# Shaping a minibinder against a bacterial DUF1064 protein

The target, a bacterial DUF1064 domain-containing protein: MNGKIYDSKFEAQVAADLEVEKKLGQIKDYDTQYRIEGWVYDENGNKAFPYRHKVDFRIHNLDGSFTLREAKGVETDDYNWRRKILENVWLPAHPDYTYEVVFQKRNKRSFKTSRQ

The starting design, a 94-residue minibinder: EEETFEWELPLPGGGVFRMSFTDSTDDDDDDDFFDGKNRKKHIKKMKRYFKKFLRALRRFEGFSNFSPFLERFLKLLEDILEDFEKLEEKLDKD

Computed backbone of the complex, before any changes:
Amino acid sequence: MNGKIYDSKFEAQVAADLEVEKKLGQIKDYDTQYRIEGWVYDENGNKAFPYRHKVDFRIHNLDGSFTLREAKGVETDDYNWRRKILENVWLPAHPDYTYEVVFQKRNKRSFKTSRQ
Amino acid sequence: EEETFEWELPLPGGGVFRMSFTDSTDDDDDDDFFDGKNRKKHIKKMKRYFKKFLRALRRFEGFSNFSPFLERFLKLLEDILEDFEKLEEKLDKD
């Protein structure tokens, strides 16, 4: 799919759509696996535990803004708490960013041979 | 080279809830947080830590200086702790 490895077929399809949008001039570019990493600190100022969230895509919009896009088939509880930090702490501090989640509703298909 | 974003929330009664964030960096992850043997320990640690801040905030809930922002942050902590409880339930299945 453009030589990159994706976590799912759905993620790969979203990337393929982004390549088309880029070729059509609808977006400037996109990054894959955009990482937001950091730390939560304890009351003494020491690092308590890490925060790590990997966003599937960061889209560079024509107006210079960014869209973070997740290609999700199913939400998990581990993703949910990281999303809440992203939405309530990180995004308010980055007003040129927006956040979108795309859910998959697809049936499996096989293309081994043509019928007819 | 690296950009760091720091976020701080001073708590009523003293102390601070603090996070930092860094741009995309090298892939130097240690163990995956989802390692089954360490996952329970990490969730318990995170849960204990967020409960401390939740209790610190709740002591001042309803005071005249307890801002709407602090109310939203209190709700955020409650929602995050609920996520951790659900994760623990999945890991405690025998």
């Amino acid at each position: 799919m453009n030589g990159k490895i994706y976590d799912s077929k759905f993620e790969a399809q979203v990337a393929a759509d982004l390549e088309v949008e880029k070729k059509l001039g609808q977006i400037k570019d996109y990054d894959t696996q955009y990482r937001i990493e950091g730390w939560v600190y304890d009351e003494n100022g020491n690092k308590a535990f890490p925060y790590r969230h990997k966003v599937d895509f960061r889209i560079h919009n024509l107006d210079g803004s960014f869209t973070l896009r997740e290609a999700k088939g199913v939400e998990t509880d581990d993703y949910n708490w990281r999303r809440k930090i992203l939405e309530n702490v990180w995004l308010p501090a980055h007003p040129d960013y927006t956040y979108e989640v795309v859910f998959q509703k697809r049936n499996k298909r096989s293309f081994k041979t043509s019928r007819q | 080279e690296e950009e760091t974003f720091e976020w701080e929330l001073p708590l009523p009664g003293g102390g601070v809830f603090r996070m930092s964030f860094t741009d995309s960096t090298d892939d130097d992850d240690d163990d995956d947080f989802f390692d089954g043997k360490n996952r329970k320990k990490h969730i318990k640690k995170m849960k204990r830590y967020f409960k401390k801040f939740l209790r610190a905030l709740r002591r001042f809930e309803g005071f005249s200086n307890f801002s709407p922002f602090l109310e939203r942050f209190l709700k955020l902590l409650e929602d995050i702790l609920e996520d951790f409880e659900k994760l623990e339930e999945k890991l405690d299945k025998d």

The site includes a target strand running from Y34 to Y41, which pairs with the binder's second strand. Beside it lies a hydrophobic surface that includes target F49, Y51, W81, I85, V89 and W90, bordered by the acidic E43, D77 and D78. The binder covers this surface with two strands and two helices.

However plausible they seem, all structures and binding effects here are computed, not measured. Each candidate is built on the best design so far, called the working design, and compared with it.

## The strands, the long loop and the neighboring helices

Does the candidate with W7F, D30L and M46Q bind more tightly or more loosely than the starting design?

Prediction: More tightly, and it becomes the working design. Binder L30 rests against target P50, whereas the aspartate only grazed target R52. Binder F7 keeps the contact with target V89, and Q46 keeps target F49 but loses W81. Leucine against proline adds nonpolar contact that may help, though no mutation is tested alone.

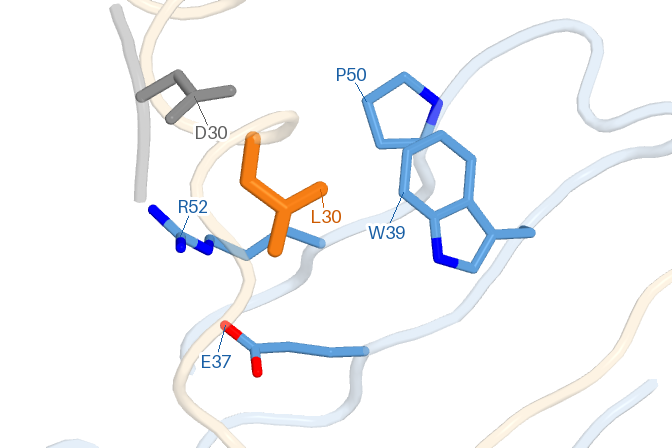
D30L is shown near target E37, W39, P50 and R52, with the old side chain gray, the new one orange and target residues blue. Here and below, any dashes link polar atoms that lie close in one sampled model; the text goes by what most predictions agree on, which may be fewer bonds.

Do S24N, F33L, F34K and Q46F bring a gain in affinity?

Prediction: No, modelled affinity falls sharply. In the binder's long loop, position 33 trades target F49 and P50 for W81, and position 34 leaves target R52. Removing these aromatic rings may outweigh the backbone hydrogen bond binder N24 gains with target R35 and the reach of binder F46 to target W81.

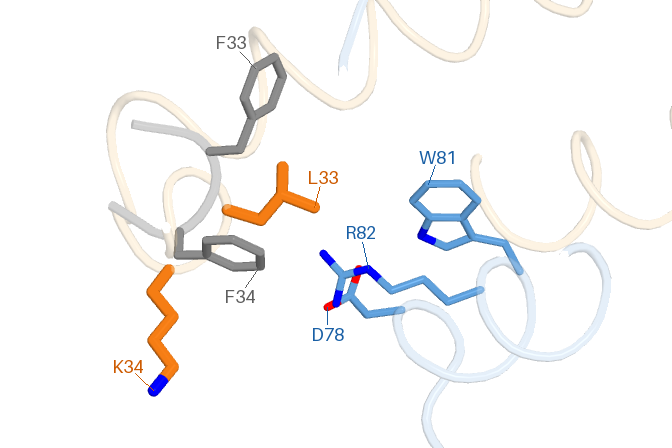
F33L and F34K are shown with target D78, W81 and R82.

Would you expect F5Y, F7Q, D23R and R39F to help the binder engage its target?

Prediction: No, they are expected to hinder it greatly. Binder Y5 loses target W90, and Q7 scarcely reaches target V89, suggesting that polar groups suit this patch poorly. Binder R23 also puts positive charge near target R58, while F39 gives up a salt bridge to target D78.

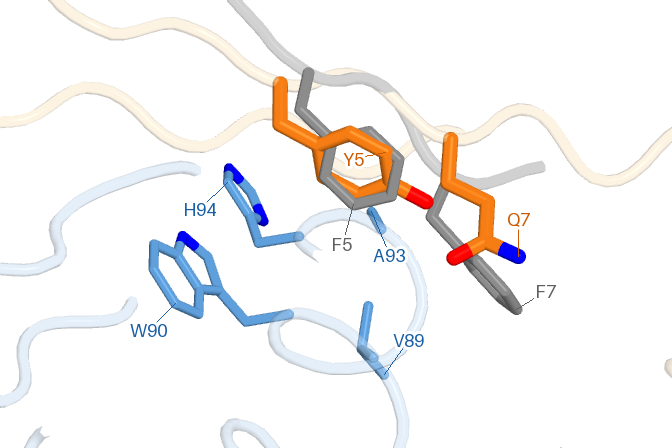
F5Y and F7Q are shown with target V89, W90, A93 and H94.

Does combining L30D, Q46I and K52N improve binding, or is it a liability?

Prediction: It is a liability. Restoring aspartate at binder position 30 removes the contact with target P50, and N52 in the binder's first helix drops the salt bridge to target E43. Binder I46 still touches target F49. Either loss could contribute.

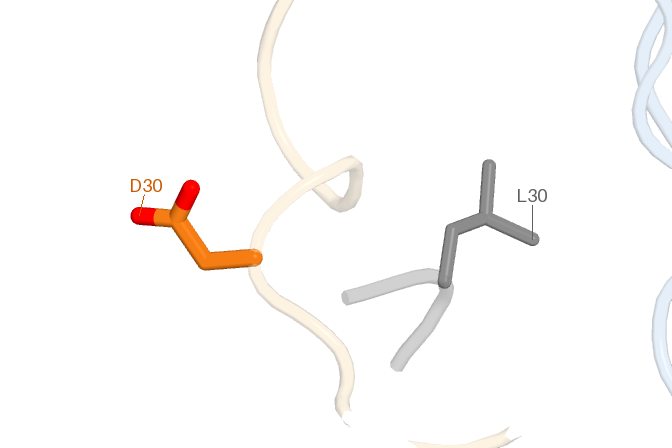
L30D is shown with no target residue near enough to draw.

Is the candidate with D27R, R39A, L76I and F84M worse at binding than the working design?

Prediction: Yes, worse. Binder A39 cannot keep the salt bridge to target D78, and I76 in the second helix retains target N88 but loses target K84. Binder M84 still meets target W81, while R27 only brushes target R52, so little appears to offset the losses.

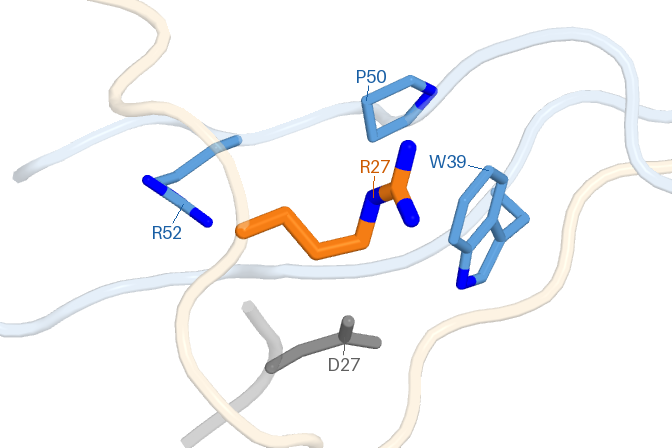
D27R is shown with target W39, P50 and R52.

## The paired strand and the charged rim

How would you rate S20D, D23A, D29E and F84R: helpful, harmful or neutral?

Prediction: Helpful, and this candidate becomes the working design. Binder R84 stays against target W81 while adding a salt bridge to D78 and a hydrogen bond to the D77 backbone. Arginine's long stem and charged tip plausibly suit an aromatic ring bordered by acids.

On the second strand, binder D20 adds a hydrogen bond to the target W39 backbone, and A23 settles against target Y34. Binder E29 makes no lasting contact, and D83 loses its links to target W81 and K84. The gain belongs to the mutations as a group.

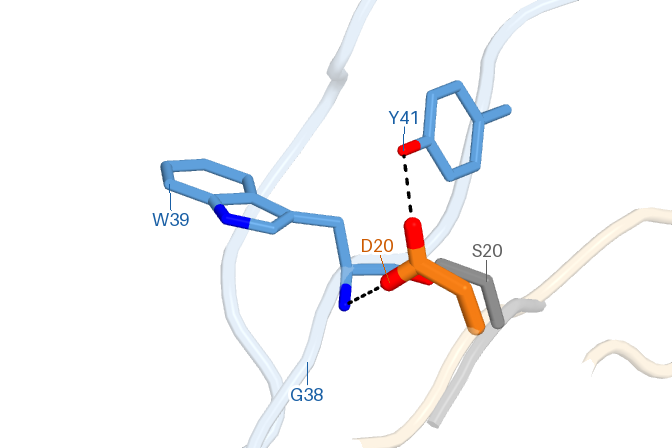
S20D is shown with target G38, W39 and Y41.

Do A23D, D26T, K52L and F53Q make binding tighter or looser?

Prediction: Much looser. Binder positions 26 and 52 lose their salt bridges to target R35 and E43, respectively, and position 23 leaves target Y34. The backbone bond from binder S24 to target R35 also disappears, suggesting that the strand pairing frays. Binder F53 had little contact to lose.

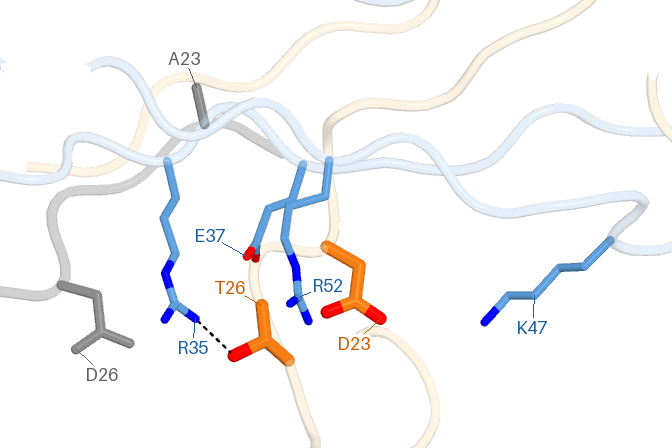
A23D and D26T are shown with target R35, E37, K47 and R52.

Does affinity rise with E3M, R18Q, D28Y and Y49L?

Prediction: No, computed affinity drops steeply. In the working design, binder E3 hydrogen-bonds to target H94, R18 pairs with target Y41, and Y49 lies against target D42, A48 and F49. The candidate cannot be placed reliably on the target, so which of these contacts suffer is unknown.

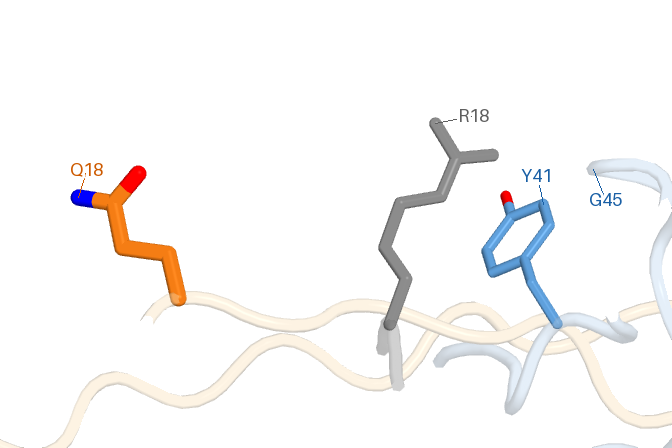
R18Q is overlaid on the working design's pose, beside target Y41 and G45.

Should E3A, F7R, D27Q and R84E help engagement?

Prediction: No, they are expected to impair it severely. No trustworthy bound arrangement emerges, so any explanation rests on the old contacts. Binder R7 would bring charge to the nonpolar target V89, and binder E84 would face the acidic target D77 and D78, potentially turning attraction into repulsion.

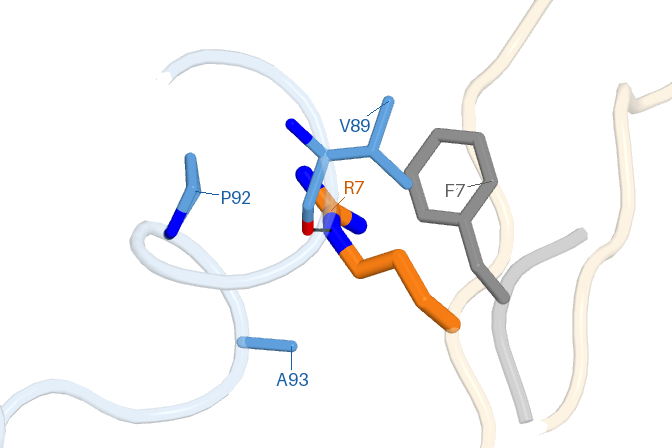
F7R is shown with target V89, P92 and A93.

## The strand's end and the hydrophobic center

Are T22I, T25G and D83L an improvement or a liability?

Prediction: A serious liability. Binder I22 keeps its backbone bond to target E37, and L83 swaps a hydrogen bond to target N80 for packing against D77, N80 and W81. However, binder G25 leaves target D31 and Y34 for a backbone bond to E37, and binder F21 loses target I85. Glycine's flexibility may unsettle the adjoining strand.

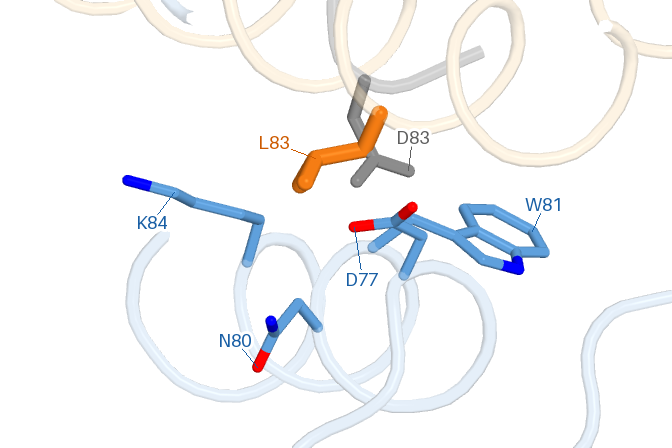
D83L is shown with target D77, N80, W81 and K84.

Does the candidate with M19I, Q46M, L76G and R84M bind less well than the working design?

Prediction: Yes, far less well. Binder I19 touches target V40 but no longer reaches Y51 or I85, and binder G76 gives up most of the packing on target K84 and N88. Binder M84 keeps only target W81, while position 46 retains its partners. Shorter side chains probably leave the interface underfilled.

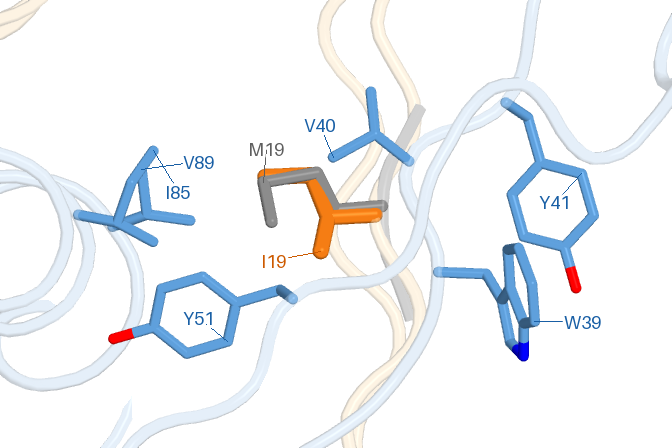
M19I is shown with target W39, V40, Y41, Y51, I85 and V89.

Do F7I, S24L, F34W and D83R help, hurt or make no difference?

Prediction: They hurt badly. In the working design, these binder positions meet target V89, R35, D78 and N80, respectively. The candidate's placement is too uncertain for contacts to explain the result.

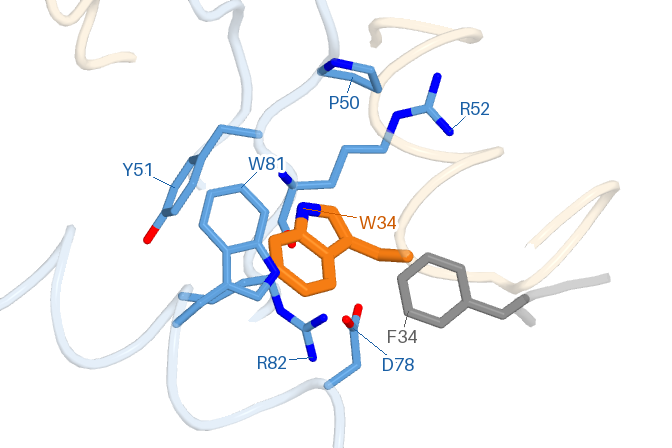
F34W is overlaid on the working design's pose, with target P50, Y51, R52, D78, W81 and R82.

With T22I, T25G and I43V, does the binder hold on more tightly or more loosely?

Prediction: Far more loosely. Binder position 43 has no stable target contact before or after. Binder G25 again loses target D31 and Y34, F21 loses target I85, and this time S24 unpairs from target R35. A similar setback without D83L points toward T22I and T25G, without separating them.

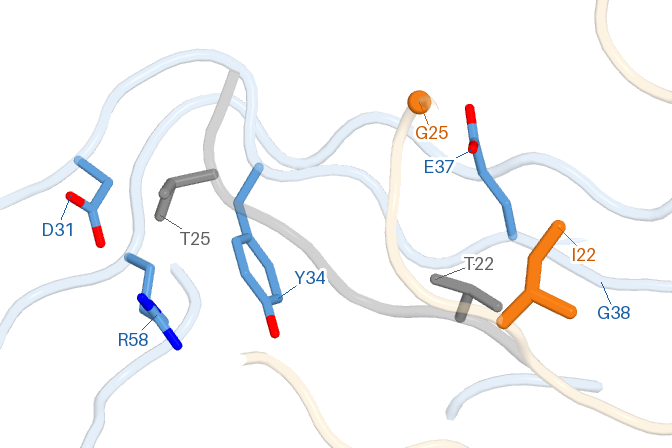
T22I and T25G are shown with target D31, Y34, E37, G38 and R58.

## The acidic patches and their neighbors

Is there an affinity gain from K52R, D83L and K90E?

Prediction: No, a large loss is predicted. Binder R52 preserves the salt bridge to target E43, but E90 replaces a bridge to target D77 with a like charge. Binder L83 again exchanges a hydrogen bond for packing, and binder R84 and L87 lose their hold on target D77. Repulsion there is a plausible contributor.

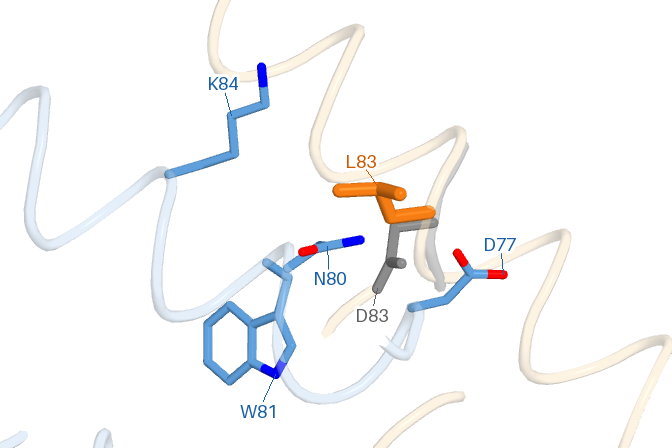
D83L is shown beside target D77, N80, W81 and K84.

Would you expect better engagement from F17Q, D20E, D28R and K52Y?

Prediction: No, engagement is expected to be much poorer. The mutations put at risk binder F17's packing on target V40, D20's hydrogen bonds to target W39 and Y41, and K52's salt bridge to target E43. Without a dependable model of this complex, the cause stays open.

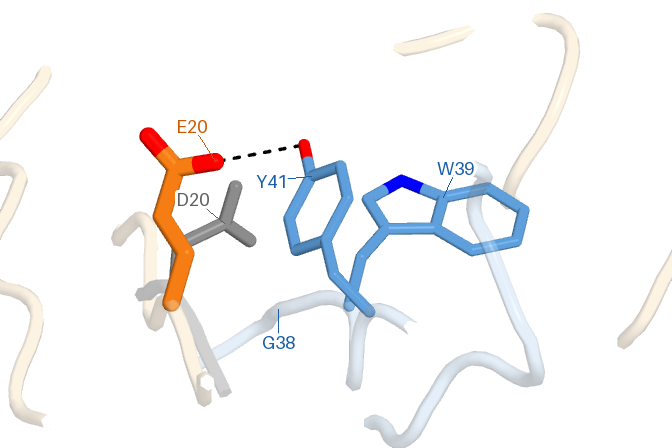
D20E is shown with target G38, W39 and Y41.

Do E1A, S24R, R39Q and K45R improve binding or detract from it?

Prediction: Neither; they are about neutral and are not carried forward. Binder R24 keeps the backbone bond to target R35 and adds a salt bridge to E37, while binder R45 still bonds to the target A48 backbone. Binder positions 1 and 39 had little or no contact. The new bridge may be offset by binder R84 losing its bond to target D77.

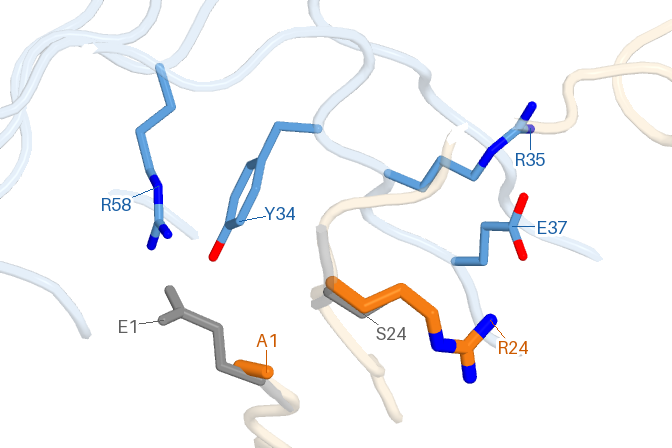
S24R and E1A are shown with target Y34, R35, E37 and R58.

Is the candidate with M19Y, A23M, L87K and K90H a weaker binder than the working design?

Prediction: Yes, much weaker, and its position on the target is unresolved. Tyrosine may crowd the space binder M19 fills among target V40, Y51 and I85, and methionine may fit less neatly than alanine against target Y34. The other mutations replace binder residues that meet target D77.

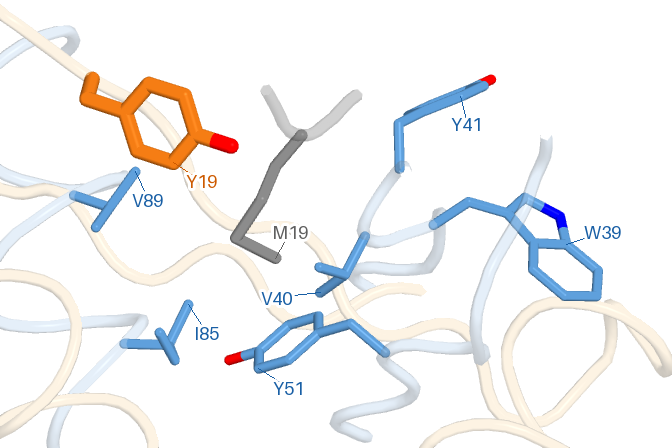
M19Y is overlaid on the working design's pose, with target W39, V40, Y41, Y51, I85 and V89.

How do E1Q, Q46V and R84Y rate: helpful, harmful or neutral?

Prediction: Harmful. Binder Y84 touches and hydrogen-bonds to target W81 but lacks arginine's links to D77 and D78. Binder V46 keeps target F49 and loses W81, while position 1 stays off the interface. Lost charge pairing and shorter reach may both matter.

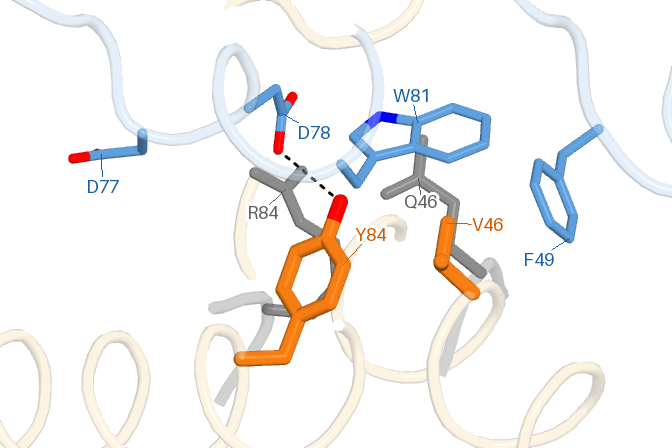
R84Y and Q46V are shown with target F49, D77, D78 and W81.

## The whole interface

The best design overall: EEETFEFELPLPGGGVFRMDFTASTDDDELDDFFDGKNRKKHIKKQKRYFKKFLRALRRFEGFSNFSPFLERFLKLLEDILEDREKLEEKLDKD

It carries W7F, S20D, D23A, D29E, D30L, M46Q and F84R. Its interface is modelled with confidence, and it is predicted to bind far better than the starting design.

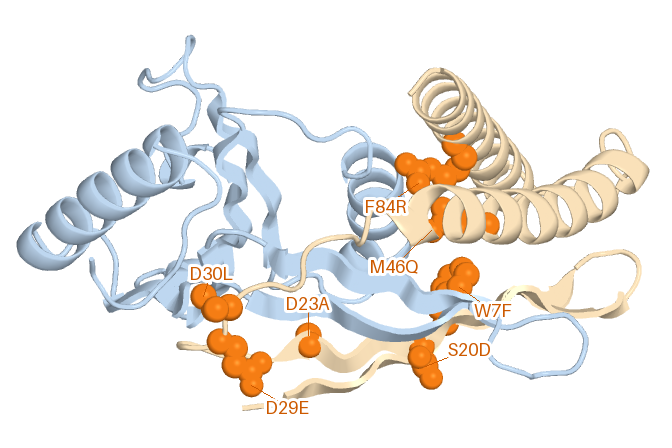
The final complex shows the target in pale blue and the binder in pale orange, with side chains that differ from the start as orange spheres.

Because the mutations come in groups, preferences at single positions remain inferences. The predictions favor a binder strand whose backbone at positions 18, 20, 22 and 24 pairs with target Y41, W39, E37 and R35. Along and just beyond it, they favor a short hydrogen-bond acceptor at 20, alanine at 23 and threonine at 25 against target Y34, and an acid at 26 facing target R35.

For the hydrophobic surface, they favor phenylalanines at binder positions 5, 7, 17 and 21, a long, flexible methionine at 19, and leucine at 76. Binder Q46, Y49, F50 and I80 complete the cover over target F49 and W81. At the acidic rim they favor positive side chains: binder K52 facing target E43, K90 facing target D77, and R84 spanning target W81, D77 and D78.

The predictions argue against polar or charged residues facing target V89, acids at binder positions 84 or 90, shortened side chains at 19 and 76, removal of the loop phenylalanines at 33 and 34, and the pairing of T22I with T25G.